# Designing a minibinder against an Mga helix-turn-helix protein

The target is an Mga helix-turn-helix domain-containing protein from Vibrionaceae, possibly a single domain of it.

Target sequence: MHPNNKQLKLILEHLFKREEQRQLVEAVLSNKVSSVYEAEKRFGISPNTGTRHIKKYESHIEYLKSIGLKL

Starting binder, 91 residues: SRPLREARAKARRLLAMIDDLLRRIAAVVRIFEALRRQFAASSSRRRRAEIQRQQAFYIRKAARLIRQLSAVDDQLNETNDEIKRLEAALQ

Predicted complex (target, then binder):
């Protein structure tokens, strides 16, 4: 149950103002990193902060699904 | 340092607010999903119209919560930047 690449970029641009945040979430979702911890180190994000970004993204996706948007 | 302790306390409060908002959004989503099931099971046009009005209410409530989450998340990002600057100043 995943947005396509075009949808993902639009969603990330809407949710995250900072490029490193968008890069972290995209890398984790696309399996370009082995863990959120690796993504935090790669993109210069504080420890234990990447999970917060993932949770924000997941919450928004669940909202879009609930209102009938096909993802 | 006092400014660092205050910034860290603010960050903890903002994190708690985010957790609460995430729980509230999940609850609204569950209510909306239950309303969808009730709509599908309803044989009455009057009841279906009432259910749709309730759905519209919860869609707006979820949208408000998501805007609040984004605002609190922005504040936390700014507070984390401040914490980084204060920690660097102590090095």
């Amino acid at each position: 149950m995943h947005p396509n690449n075009k949808q993902l970029k639009l969603i990330l641009e809407h949710l995250f103002k900072r490029e490193e945040q968008r890069q972290l979430v995209e890398a984790v979702l696309s399996n370009k990193v082995s863990s959120v911890y690796e993504a935090e180190k790669r993109f210069g994000i504080s420890p234990n902060t990447g999970t917060r970004h993932i949770k924000k993204y997941e919450s928004h996706i669940e909202y879009l699904k609930s209102i009938g948007l096909k993802l | 340092s006092r400014p660092l302790r205050e910034a860290r306390a603010k960050a903890r409060r903002l994190l708690a607010m985010i957790d609460d908002l995430l729980r509230r959004i999940a609850a609204v989503v569950r209510i909306f999903e239950a309303l969808r099931r009730q709509f599908a099971a309803s044989s009455s046009r009057r009841r279906r119209a009432e259910i749709q009005r309730q759905q519209a209410f919860y869609i707006r409530k979820a949208a408000r919560l998501i805007r609040q989450l984004s605002a609190v998340d922005d504040q936390l990002n700014e507070t984390n930047d401040e914490i980084k600057r204060l920690e660097a100043a102590l090095q």

The site on the target is mostly helical. One part is basic, with Lys17, Arg18, Arg52, Lys55 and Lys56, while another presents Glu62, Tyr63, Ser66 and Ile67. The binder meets it with two helices. All structures and binding effects here are computed, not measured. Each round is compared with the reference, the best design so far.

## 1. Asp73 to Tyr

Replacing Asp73 with Tyr in the binder's second helix sends computed binding sharply down. Asp73 forms salt bridges with target Arg52 and Lys56, whereas the variant cannot be placed reliably on the target. Lost charge, added bulk or both may be responsible. The starting design remains the reference.

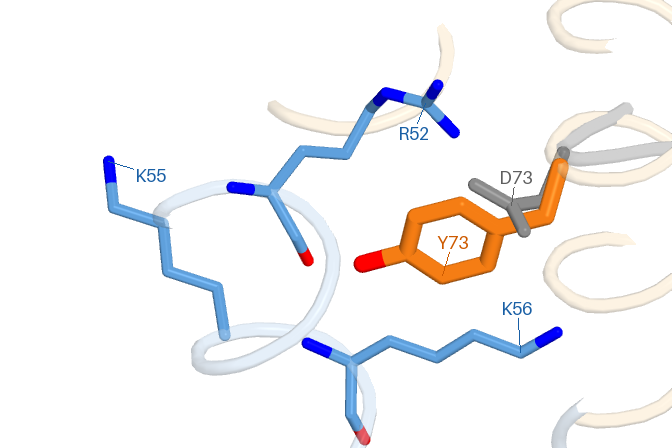
Asp73 to Tyr, laid onto the earlier pose, with the old side chain gray, the new one orange and target Arg52, Lys55 and Lys56 blue. In every panel, a dashed line is a polar contact in that particular model; the description keeps to bonds found in a majority of the models.

## 2. Ile66 to Leu

With Ile66 changed to Leu in helix 2, the modelled interface improves greatly. Ile rests against target Tyr63 alone, while Leu also reaches Ser59 and His60. The two are hydrophobic isomers, so the gain probably reflects how their shapes fit these particular surroundings. Leu66 is carried forward.

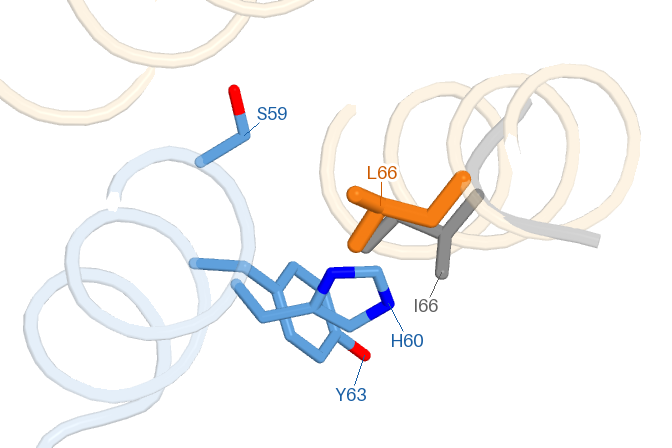
Ile66 to Leu, with target Ser59, His60 and Tyr63.

## 3. Glu33 to Arg

The substitution of Glu33 to Arg in helix 1 is predicted to be helpful. Glu only grazes target Ser66, but Arg makes a salt bridge with target Glu62, which plausibly explains the gain.

Elsewhere, binder Leu15, Ile18 and Asp19 engage target Arg52 as Asp73 loses its bridge to it, and binder Ile59 and Ala62 stop packing against target Tyr63. Arg33 joins the reference.

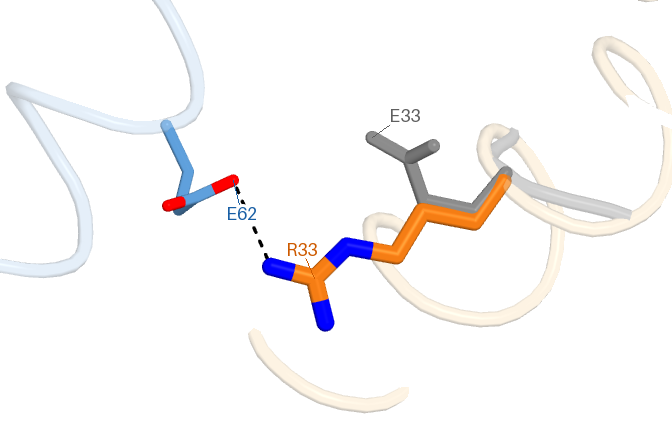
Glu33 to Arg beside target Glu62, with the old binder laid onto the new pose.

## 4. Asp74 to Trp

Changing Asp74 to Trp in helix 2 gives a design far inferior by the score. A salt bridge with target Lys17 gives way to packing against it, and binder Asn77 no longer rests on target Arg18. The large ring may be hard to accommodate in this polar spot. Asp74 stays.

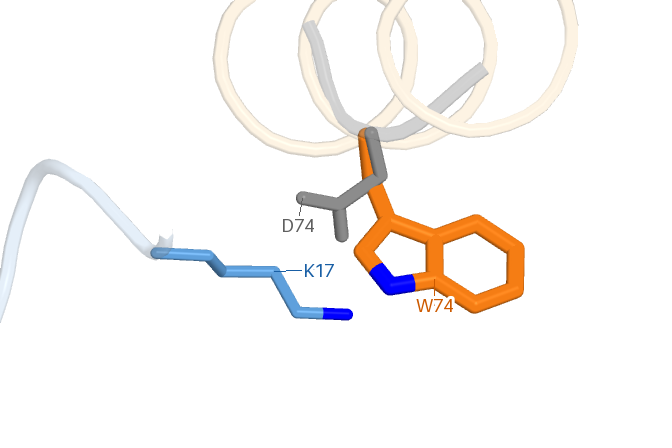
Asp74 to Trp, with target Lys17.

## 5. Asp19 to Leu and Asp73 to Asn

When Asp19 becomes Leu in helix 1 and Asp73 becomes Asn in helix 2, computed binding drops steeply. In the reference, these acids pair with target Arg52 and Lys56 respectively, but the variant has no dependable binding position. Removing negative charge opposite a basic surface is a likely cause, though the two effects cannot be separated. Neither substitution is kept.

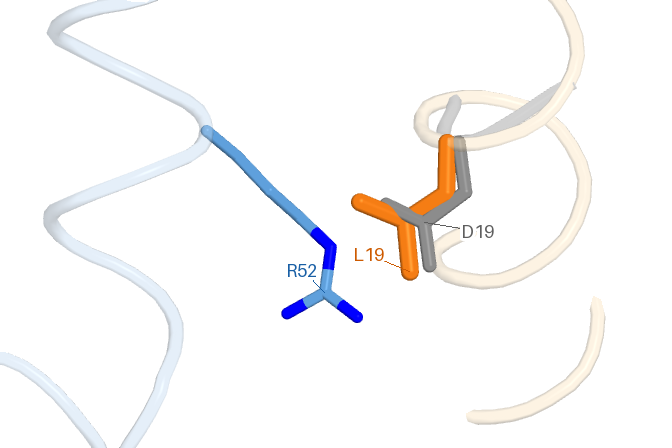
Asp19 to Leu near target Arg52, with the variant laid onto the earlier pose.

## 6. Asp19 to Tyr and Leu69 to Phe

Together, Asp19 to Tyr in helix 1 and Leu69 to Phe in helix 2 are predicted to be very harmful. Asp19 bridges to target Arg52, and Leu69 lies against target Lys56. How the variant would sit is uncertain. Crowding by either ring, or the missing charge, could be at fault, and the reference stands.

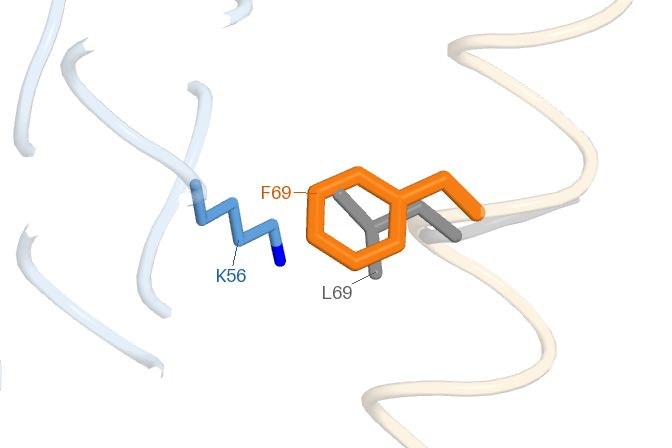
Leu69 to Phe, with target Lys56.

## 7. Arg33 to Tyr

The modelled interface deteriorates badly on changing Arg33 to Tyr in helix 1. Tyr leans on target Ser66 but cannot replace the salt bridge to Glu62, suggesting that positive charge matters here. The binder also shifts, and target Arg52 trades binder Leu15, Ile18 and Asp19 for Asp73 and Asn77. Arg33 is retained.

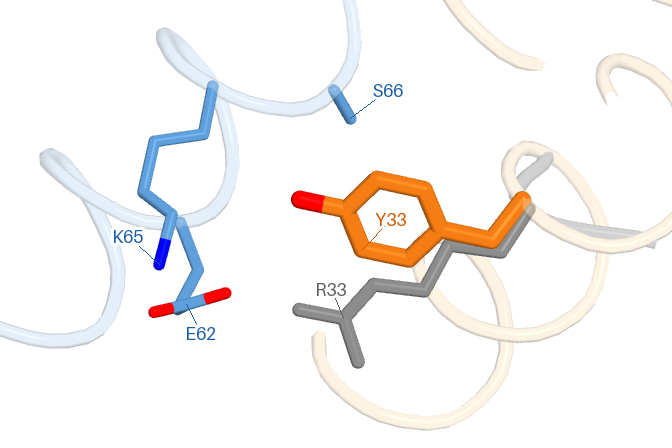
Arg33 to Tyr near target Glu62, Lys65 and Ser66, with the old binder laid onto the new pose.

## 8. Ala27 to Asn

Ala27 to Asn, in helix 1, leaves computed binding about level. Neither side chain keeps a consistent contact with the target, which probably explains why a polar amide is tolerated. The reference keeps Ala27.

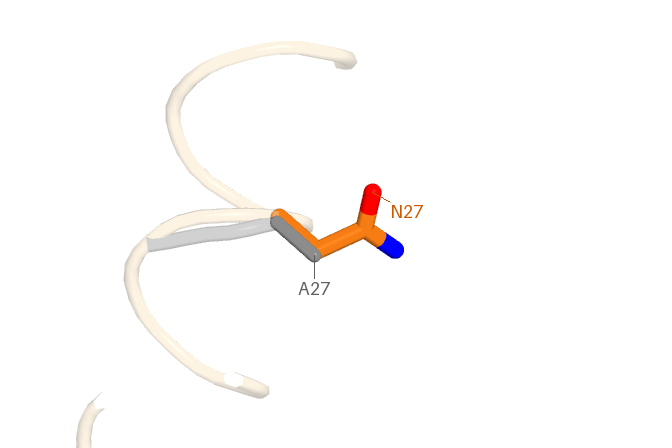
Ala27 to Asn, with no target residue close enough to draw.

## 9. Arg36 to Gln

Turning Arg36 to Gln in helix 1 makes the design inferior by the score. Arg only brushes target Lys65 and Ser66, and the shorter, neutral Gln has no lasting contact. Such faint contacts do not readily explain the decline. Arg36 remains.

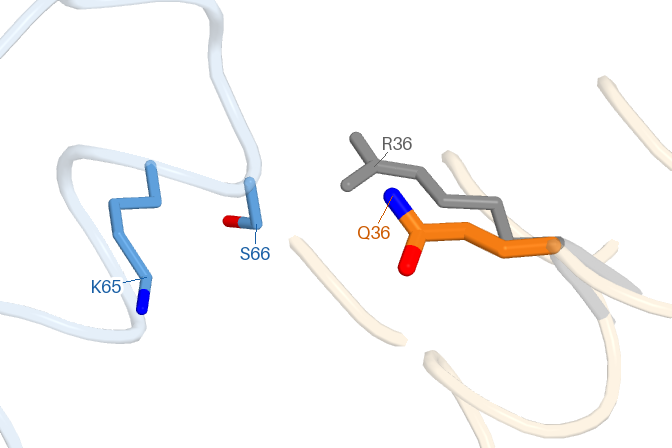
Arg36 to Gln, with target Lys65 and Ser66.

## 10. Ala89 to Glu

Near the end of helix 2, Ala89 to Glu is predicted to be harmless, with no clear benefit. Neither residue engages the target steadily, so the added charge presumably finds no partner. The substitution is not carried forward.

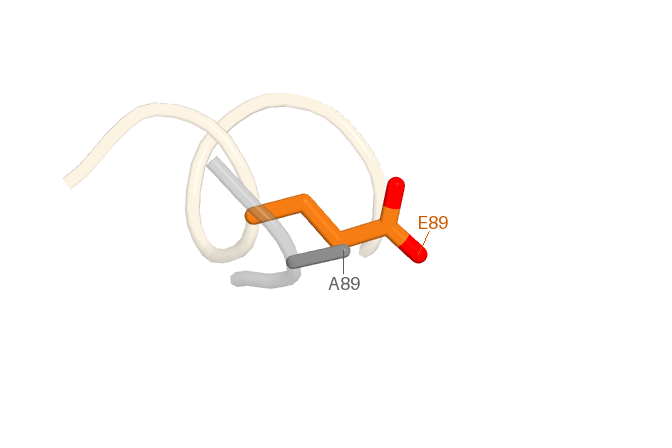
Ala89 to Glu, with no target residue near enough to show.

## 11. Asn77 to Asp

Computed binding goes up when Asn77 changes to Asp in helix 2. Asp preserves the packing against target Arg18 and the hydrogen bond to Gln21, and adds a salt bridge with Arg52. Gaining a complementary charge with almost no change in shape is the likely advantage.

The binder shifts too, and its Leu15, Ile18 and Asp19 release Arg52. Binder Phe32 and Ala62 now meet target Ile67 and Tyr63 respectively, while binder Arg36 hydrogen-bonds to the target backbone at Ser66. This design becomes the reference.

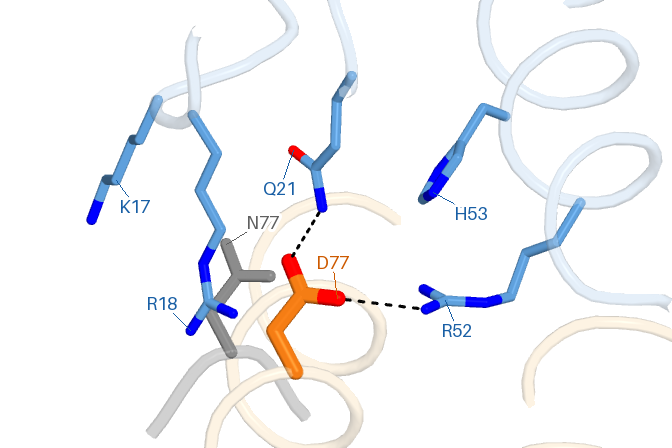
Asn77 to Asp, with target Lys17, Arg18, Gln21, Arg52 and His53.

## 12. Glu78 to Tyr

With Glu78 changed to Tyr in helix 2, the design is roughly equal by the score. Both residues merely skim target Arg18. Although next to Asp77 in sequence, this position seems too peripheral for its charge to matter much. Glu78 stays.

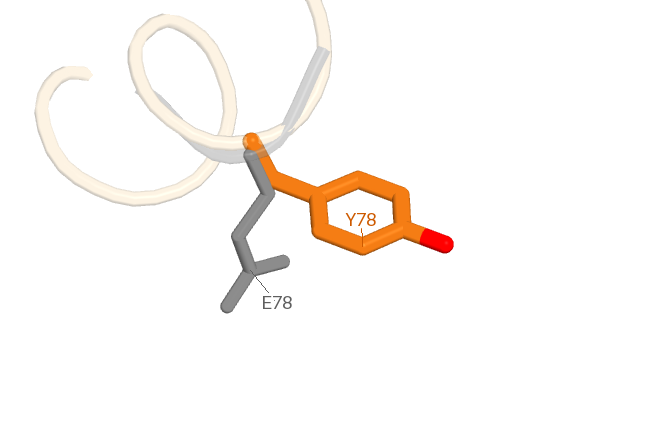
Glu78 to Tyr, with no target residue within drawing distance.

## 13. Asp74 to Asn

Asp74 to Asn in helix 2 has little effect on computed binding. The salt bridge with target Lys17 fades to a glancing contact, and binder Phe32 loses its packing against target Ile67. The bridge thus appears dispensable, which points to bulk as the problem with Trp in round 4. The reference is unchanged.

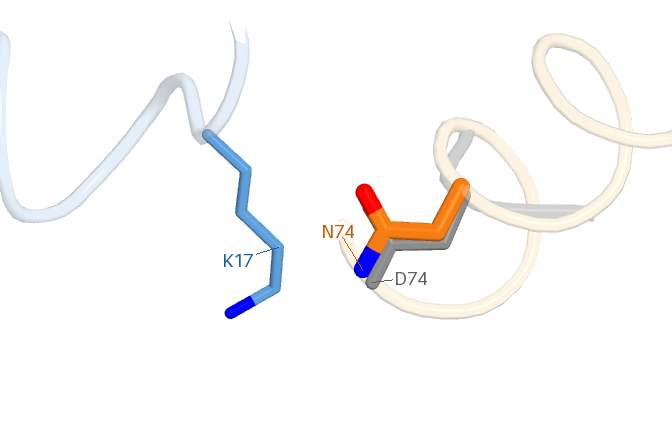
Asp74 to Asn, with target Lys17.

## 14. Leu22 to Ile

The modelled interface holds steady when Leu22 becomes Ile in helix 1. Both pack against target Lys55, whose long hydrocarbon stem can apparently accept either hydrophobic shape. Leu22 is retained.

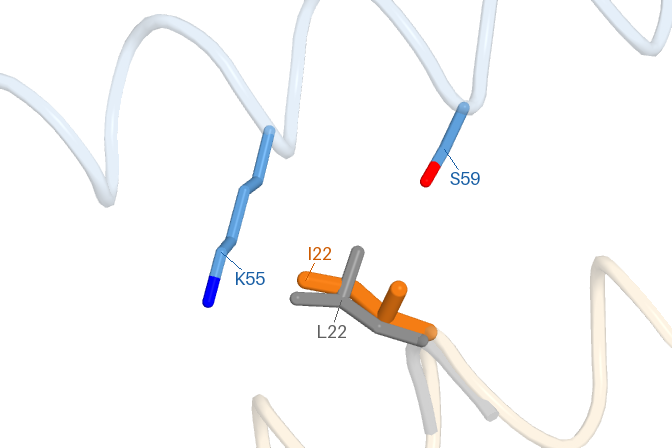
Leu22 to Ile, with target Lys55 and Ser59.

## 15. Phe32 to Asn and Ala62 to Gly

Combining Phe32 to Asn in helix 1 with Ala62 to Gly in helix 2 yields a design superior by the score. Phe lies against target Ser66 and Ile67, whereas Asn keeps only Ser66 and adds a hydrogen bond to it. Gly, lacking Ala's methyl group, hardly reaches target Tyr63.

Binder Val29 now packs against Tyr63 and Ser66, the backbone of binder Ile59 hydrogen-bonds to Tyr63, and binder Arg36 loses its bond to Ser66. Smaller residues may let the surfaces settle closer, but neither substitution can be credited alone. Both enter the reference.

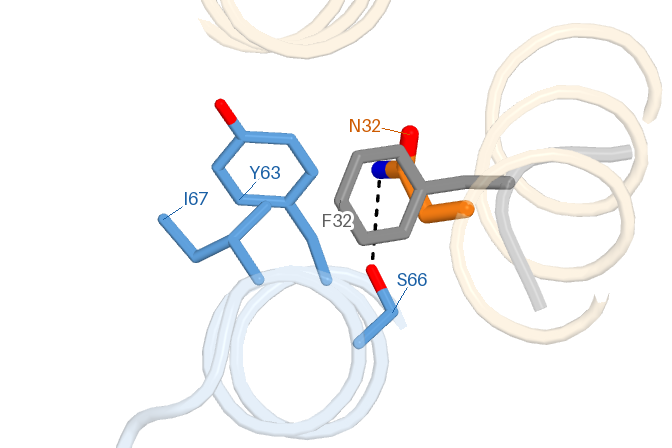
Phe32 to Asn, with target Tyr63, Ser66 and Ile67.

## 16. Leu66 to Val

Shortening Leu66 to Val in helix 2 is predicted to be about neutral. Val keeps target Tyr63 but loses His60, while the backbone of binder Ala63 gains a hydrogen bond to Tyr63 that may compensate. The wider reach seen in round 2 therefore seems unnecessary in this altered interface. Leu66 stays.

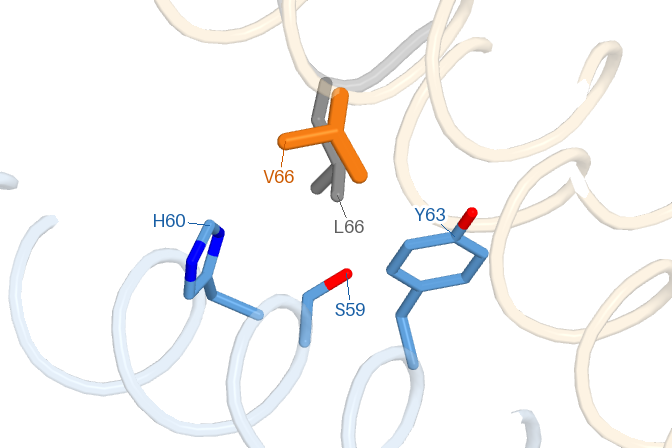
Leu66 to Val, with target Ser59, His60 and Tyr63.

## What the target wants from a binder

The best design comes from round 15 and is far superior to the start by the score. It carries Ile66 to Leu, Glu33 to Arg, Asn77 to Asp, Phe32 to Asn and Ala62 to Gly.

Final sequence: SRPLREARAKARRLLAMIDDLLRRIAAVVRINRALRRQFAASSSRRRRAEIQRQQAFYIRKGARLLRQLSAVDDQLDETNDEIKRLEAALQ

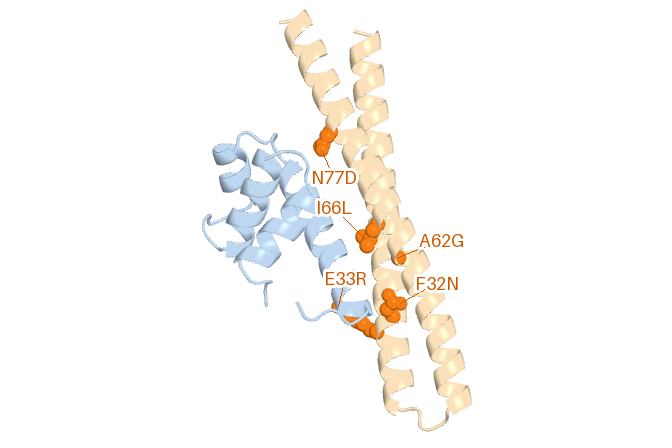
The final complex, with the target pale blue, the binder pale orange and side chains that differ from the start as orange spheres.

The predictions favor compact acids opposite the target's basic region: binder Asp73 for Arg52 and Lys56, and Asp77 for Arg52 and Gln21. Binder Asp81 also pairs with target Arg18, though it is untested, and position 74 accepts Asp or Asn. Opposite target Glu62 they favor a positive Arg33, and nearby they prefer Arg to Gln at binder position 36.

They also favor aliphatic packing, with Leu or Ile at binder position 22 against target Lys55, and binder Val29, Ile59 and Leu66 around target Tyr63 and Ile67. In the final setting, Val serves about as well at 66. Polar Asn32 and tiny Gly62 are favored as a pair.

By these predictions, the things to avoid are Tyr at binder position 33 or 73, Trp at 74, and the paired substitutions that remove Asp19 along with Asp73 or Leu69. Peripheral positions 27, 78 and 89 tolerate the changes tried but gain nothing clear from them.